User: The target is a bacterial DUF4390 domain-containing protein: MTKRIWMFVLCAWLLAPSLAWSQDAHITDVIVTNTRDDLILYFGVDGCFTEDLELAIMNGVPTTFTFLVSLSRVRNFWMDKNLTSLEIRHTVKFNNLKDEFVITRSENNQKPIVVNSLSEAKKIMAEVENLNIAVLEDLERNHLYQVRIKAELKKITLPFYLHYAFRFFLFLWDFETDWYATDFMY
The starting design is a 66-residue minibinder: DILSTYYALDNGRRIVYEEDDDGTIYVYMESRDGRRELLARVRSSRELWEVLKELKRKYNVKSYIQ

Here is the predicted structure of the unmutated complex.
Amino acid sequence: MTKRIWMFVLCAWLLAPSLAWSQDAHITDVIVTNTRDDLILYFGVDGCFTEDLELAIMNGVPTTFTFLVSLSRVRNFWMDKNLTSLEIRHTVKFNNLKDEFVITRSENNQKPIVVNSLSEAKKIMAEVENLNIAVLEDLERNHLYQVRIKAELKKITLPFYLHYAFRFFLFLWDFETDWYATDFMY
Amino acid sequence: DILSTYYALDNGRRIVYEEDDDGTIYVYMESRDGRRELLARVRSSRELWEVLKELKRKYNVKSYIQ
Repeated sequence: MTKRIWMFVLCAWLLAPSLAWSQDAHITDVIVTNTRDDLILYFGVDGCFTEDLELAIMNGVPTTFTFLVSLSRVRNFWMDKNLTSLEIRHTVKFNNLKDEFVITRSENNQKPIVVNSLSEAKKIMAEVENLNIAVLEDLERNHLYQVRIKAELKKITLPFYLHYAFRFFLFLWDFETDWYATDFMY
Repeated sequence: DILSTYYALDNGRRIVYEEDDDGTIYVYMESRDGRRELLARVRSSRELWEVLKELKRKYNVKSYIQ
């Protein structure tokens, strides 16, 4: 190989990483509120469904969204004190024989929800409502608290034969949001 | 009755909601002097979320929980 050809190969390697694309999913519609006894969280995720992901769901591929939720007490001149860490999972599977979407949610004890449209399934998958994240009695008053939220799609391992057939589509539909943070005083 | 608080930041007013015996949730704007103006009536946590989202968009709020 001549020096000129080798230099072109090196330049091509240096440029390839800069062409990566990712879906810009983000946390939305965050409400931190309470009941008499409990701290309650509502949130959604925008930009989490691509055409490739919708196609995979319609082909019966089980899809799981993971939501990471933490509650911390903010401290001056010290690291924040982590009080709660939750991992919430929403799973959808389309039943081609019945034309039904079955959704399970870990925060609802995996109780199945059956819907007939992709639009309804996407809404349920992308939203977390009425989530209990703390008992108010366990929190110290007159402190600043922070809720942090992240959503992601973990890569799904397909059956071995389907993995080879759908490899290109699976590459394009992973997502991960940035951490969203919001504060409240107690 | 369960009382929950979500504050509007301006003028010391606050958004308060409570559940009645029949499960209806009433959302109020409460003045500093304790007077309440009804903003909405909702029957589910889903409807409450929709109302609170609209109010957060309309007002620049910080959340205070009492």
Where do they meet?

Expert: The binder's helix lies over target D29, I31 and Y42, near E127 and E129. Its last strand pairs with the target's strand at M185, and its N-terminal end sits by target N34. All structures and outcomes here are a model's predictions, plausible but untested by experiment.

User: Each trial changes the incumbent, the best binder so far. What does K56->F do? This helix lysine hydrogen-bonds to the backbone of target V30 and rests against I31.

Expert: It brings a predicted loss. Phenylalanine still touches I31 but cannot form the hydrogen bond, which probably explains the drop. K56 stays.

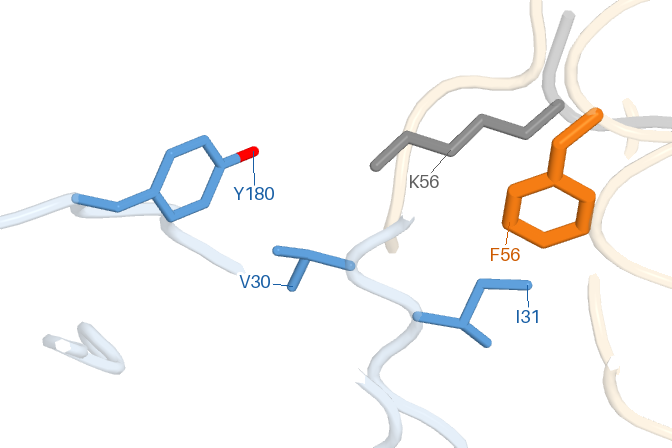
K56->F near target V30, I31 and Y180, with the old side chain gray, the new one orange and target residues blue. Dashes in these pictures mark polar contacts in a single prediction; the discussion ignores those that don't recur across predictions.

User: What about K62->R/S63->T, in the last strand? K62 has no lasting target contact, while S63 touches target F184 and pairs with the backbone of M185.

Expert: This design ranks higher and becomes the incumbent. T63 keeps serine's contacts, and R62 stays clear of the target. Elsewhere, binder R57 gains a salt bridge to target D29, while binder Y17 and S45 lose contact with target N34 and N130, respectively. Threonine's preference for strands may help, but neither change can be credited alone.

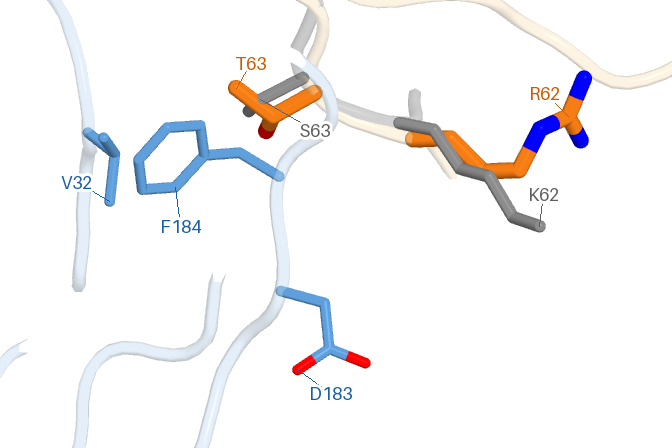
K62->R/S63->T with target V32, D183 and F184.

User: And T5->R? This first-strand threonine touches target T33 and hydrogen-bonds to N34.

Expert: The binder is predicted to bind worse, so T5 remains. Arginine hydrogen-bonds to T33 and touches N34, but the bonds to N34 disappear. A short polar side chain seems to fit better here.

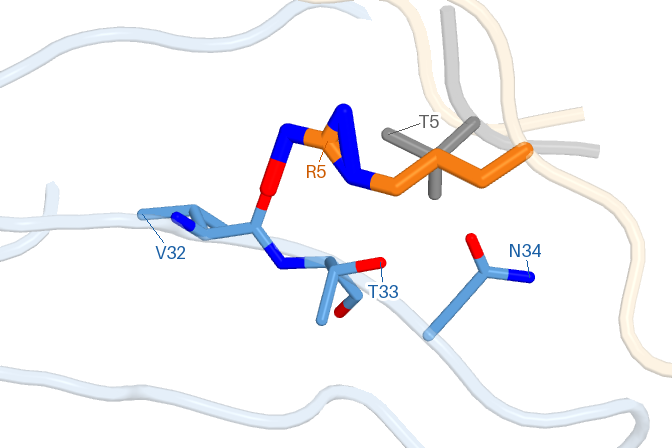
T5->R beside target V32, T33 and N34.

User: Helix residues K53 and R57 each form a salt bridge with target D29. What happens with K53->R/R57->Q?

Expert: The ranking barely moves, and the incumbent stands. R53 preserves its salt bridge and Q57 hydrogen-bonds to D29, so the acid probably remains adequately partnered.

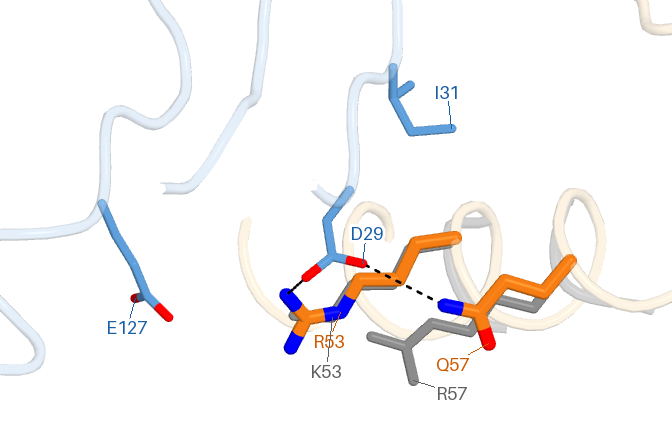
K53->R/R57->Q with target D29, I31 and E127.

User: How does Y64->F fare? The tyrosine lies against target M185 from the last strand.

Expert: It makes no predicted difference and is not kept. Phenylalanine makes the same contact, suggesting the hydroxyl is dispensable.

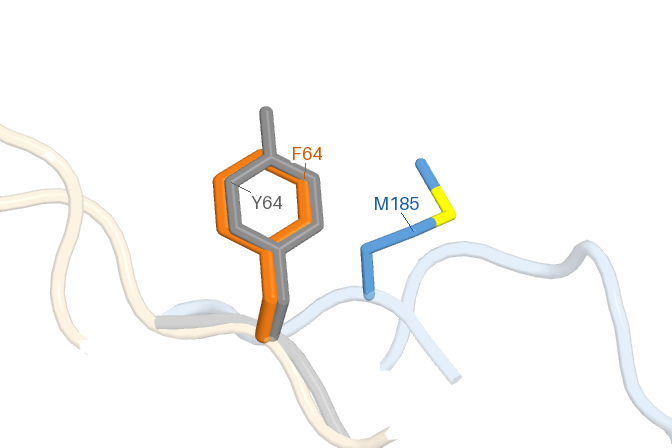
Y64->F next to target M185.

User: What about the loop changes S4->G/N11->D? S4 grazes target N34, and N11 has no consistent contact.

Expert: They rank level with the incumbent, which stays. G4 also just brushes N34 and D11 engages nothing, so the interface is little altered.

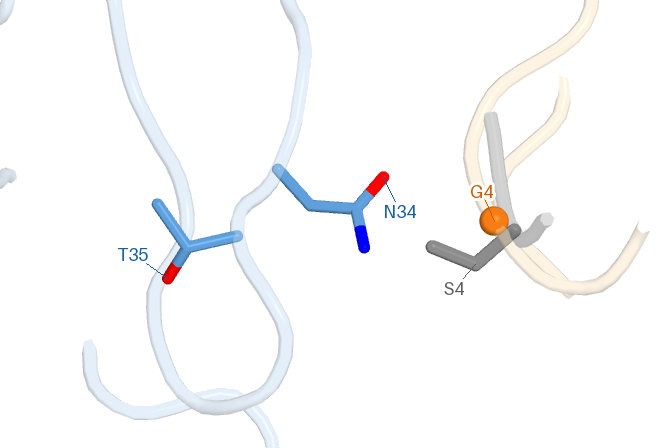
S4->G near target N34 and T35.

User: And K53->E, replacing the lysine that touches target D29 and forms a salt bridge with it?

Expert: The predicted loss is large, and the change is dropped. Glutamate finds no stable target contact. Placing an acid near D29 probably turns attraction into repulsion.

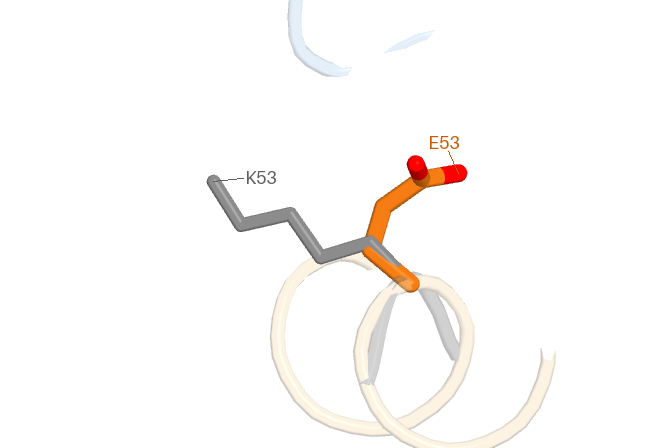
K53->E, with the old binder overlaid on the new pose and no target residue near enough to draw.

User: What does I2->A/I65->F do? I2 brushes target R36. I65, in the last strand, touches target N34, F184 and Y186 and pairs with the backbone of M185.

Expert: The pair ranks far lower and is discarded. A2 loses its contact. F65 keeps isoleucine's partners and adds T33 and L39, but binder T5 loses its backbone hydrogen bonds with target N34 and its contact with T33. The ring may crowd that region, though the effect of A2 cannot be separated out.

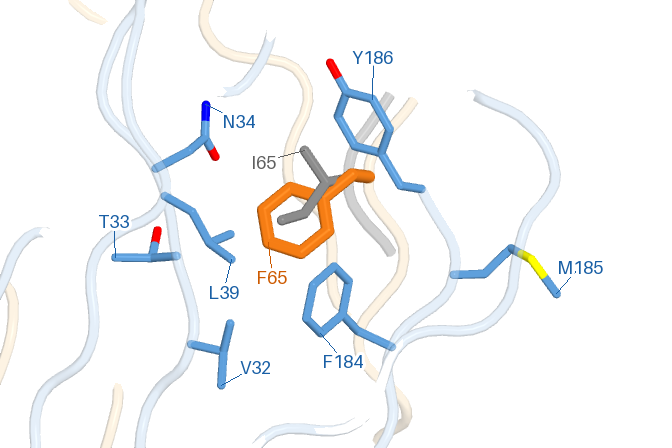
I65->F among target V32, T33, N34, L39, F184, M185 and Y186.

User: What about I65->V alone, starting from those same isoleucine contacts?

Expert: Predicted binding is about the same, so I65 stays. Valine retains the contacts and also touches target L39. Either branched hydrophobic residue appears to suit this spot.

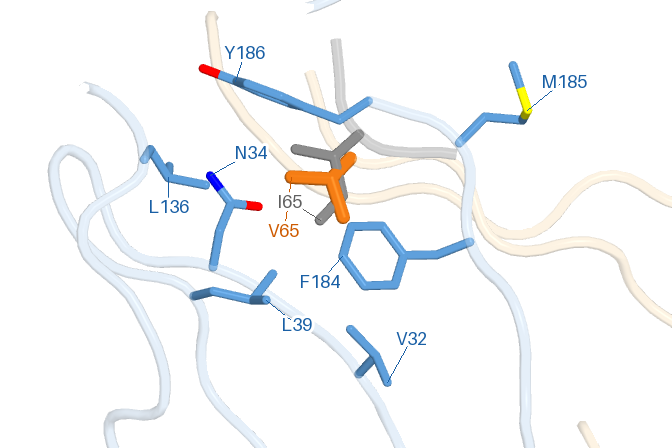
I65->V among target V32, N34, L39, L136, F184, M185 and Y186.

User: And Y17->V/Y64->I? Y17, in the second strand, hydrogen-bonds to target T33, and Y64 touches M185.

Expert: There is no clear gain or loss, and neither is adopted. V17 leaves the interface, I64 still meets M185, and binder S45 and T63 pick up target N130 and V32, respectively. The bond from Y17 seems expendable, at least in this combination.

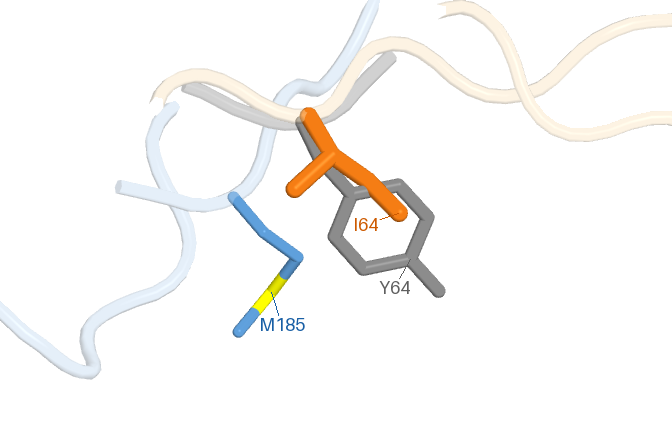
Y64->I beside target M185.

User: How about S45->K, where the helix serine touches target Y42?

Expert: Its rank is essentially unchanged, so serine remains. Lysine only skims Y42, which suggests this contact contributes little.

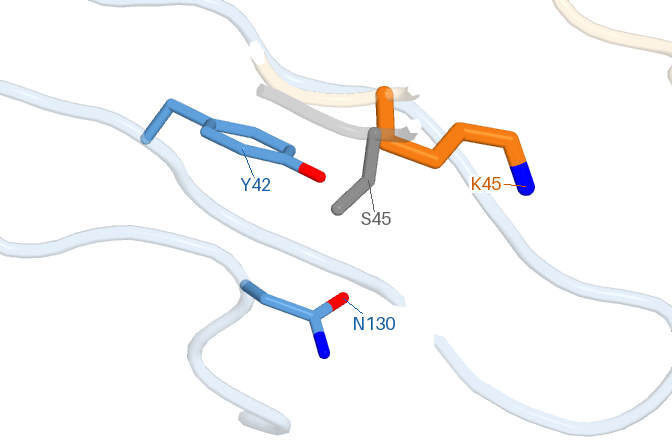
S45->K with target Y42 and N130.

User: Helix residue R46 forms salt bridges with target E127 and E129, close to the like-charged K123. What does R46->K do?

Expert: Binding is predicted to be worse, and arginine stays. Lysine has the same partners, so the contacts do not explain the loss. Arginine's broader charged group may span the acids better.

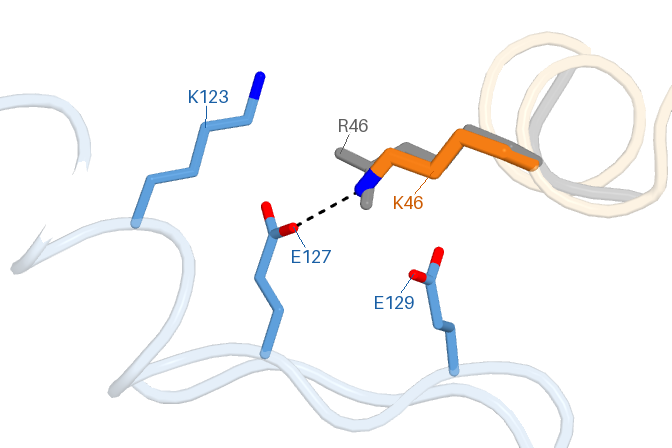
R46->K facing target K123, E127 and E129.

User: And L3->G? This leucine in the N-terminal loop makes no regular target contact.

Expert: It gives a predicted gain and joins the incumbent. G3 forms a backbone-to-backbone hydrogen bond with target N34, and binder S4 also bonds to N34 through its backbone. Glycine's flexibility probably lets the loop settle there, outweighing a new proximity between the like charges of binder E50 and target E127.

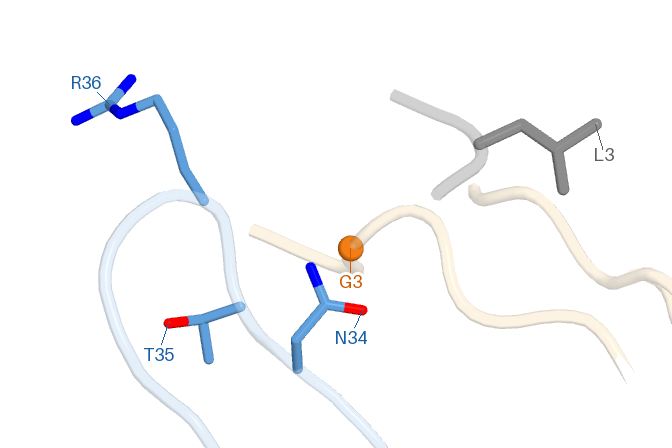
L3->G near target N34, T35 and R36, with the old binder overlaid on the new pose.

User: What happens with W49->Y? This helix tryptophan hydrogen-bonds to the backbone of target D29 and contacts I31, Y42, F43, E127 and E129.

Expert: The designs rank about equally, and W49 is retained. Tyrosine keeps the hydrogen bond and the contacts with I31 and Y42, so these may matter more than the ones it gives up.

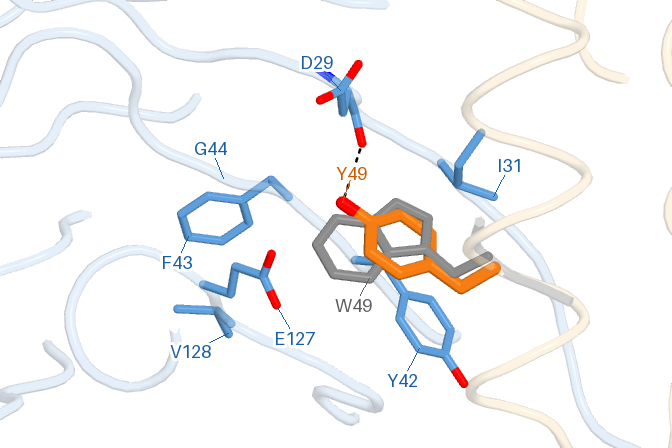
W49->Y among target D29, I31, Y42, F43, G44, E127 and V128.

User: What about K53->A? In the current incumbent, the lysine touches target D29 without a steady salt bridge.

Expert: This one is predicted to bind better and is carried forward. Alanine still touches D29, and binder E50 no longer sits close to target E127. With binder R57 available to partner D29, a small helix-favoring residue may be enough. Taken with arginine and glutamate, this suggests position 53 needs no positive charge but tolerates a negative one poorly.

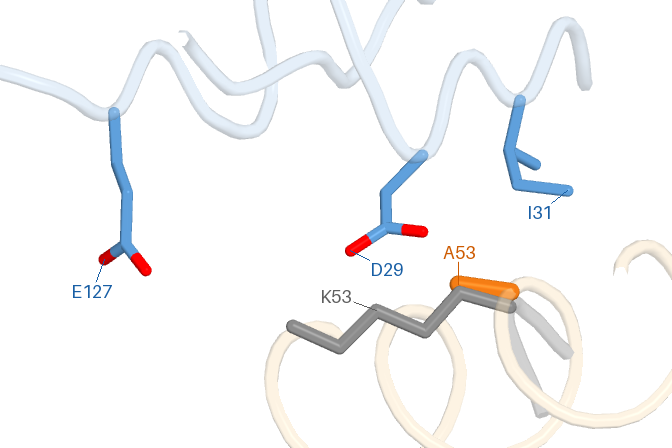
K53->A with target D29, I31 and E127.

User: And S4->Y/T63->M? S4 now hydrogen-bonds to target N34, while T63 touches F184 and pairs with the backbone of M185.

Expert: Together they cause a large predicted loss and are rejected. Y4 merely grazes N34, and binder G3 loses its backbone pairing there, though it keeps a hydrogen bond. M63 touches V32 and F184 but no longer pairs with M185. The larger side chains probably disturb both backbone attachments, and their separate shares are unknown.

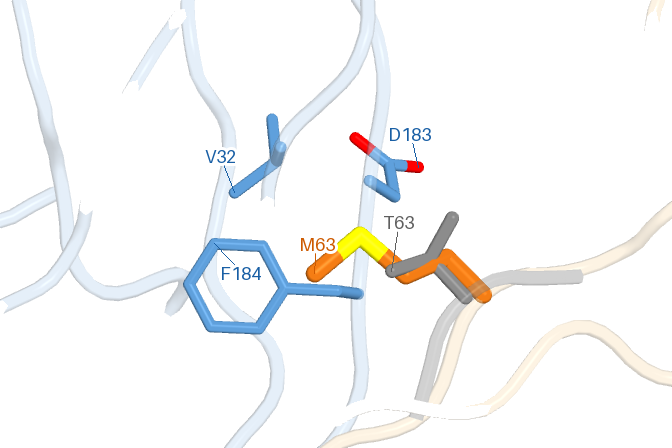
T63->M with target V32, D183 and F184.

User: Which design is best overall?

Expert: The one carrying L3->G/K53->A/K62->R/S63->T, which ranks far higher than the start and has a confidently predicted interface.
Its sequence is: DIGSTYYALDNGRRIVYEEDDDGTIYVYMESRDGRRELLARVRSSRELWEVLAELKRKYNVRTYIQ

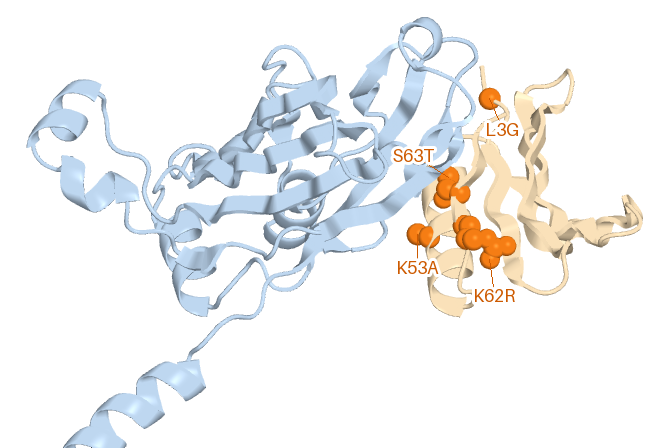
The final complex, with the target pale blue, the binder pale orange and side chains that differ from the start as orange spheres.

User: What does this target want from a binder?

Expert: The predictions favor backbone hydrogen bonds at target N34 and M185. Near N34, that means a flexible G3, a small residue at binder position 4 and the polar T5. Along M185, it means a compact residue such as T63, a hydrophobic side chain at 64, and isoleucine or valine at 65 against target F184 and Y186.

On the helix, they favor R46 facing target E127 and E129, a hydrogen-bonding aromatic at 49, and K56 reaching the backbone of target V30. Beside target D29, alanine does best at 53, with R57 supplying the salt bridge.

They disfavor an acid at 53, phenylalanine at 56, lysine at 46 and arginine at 5. Bulky residues at 4, 63 and 65 are also suspect, although each appears only alongside another change.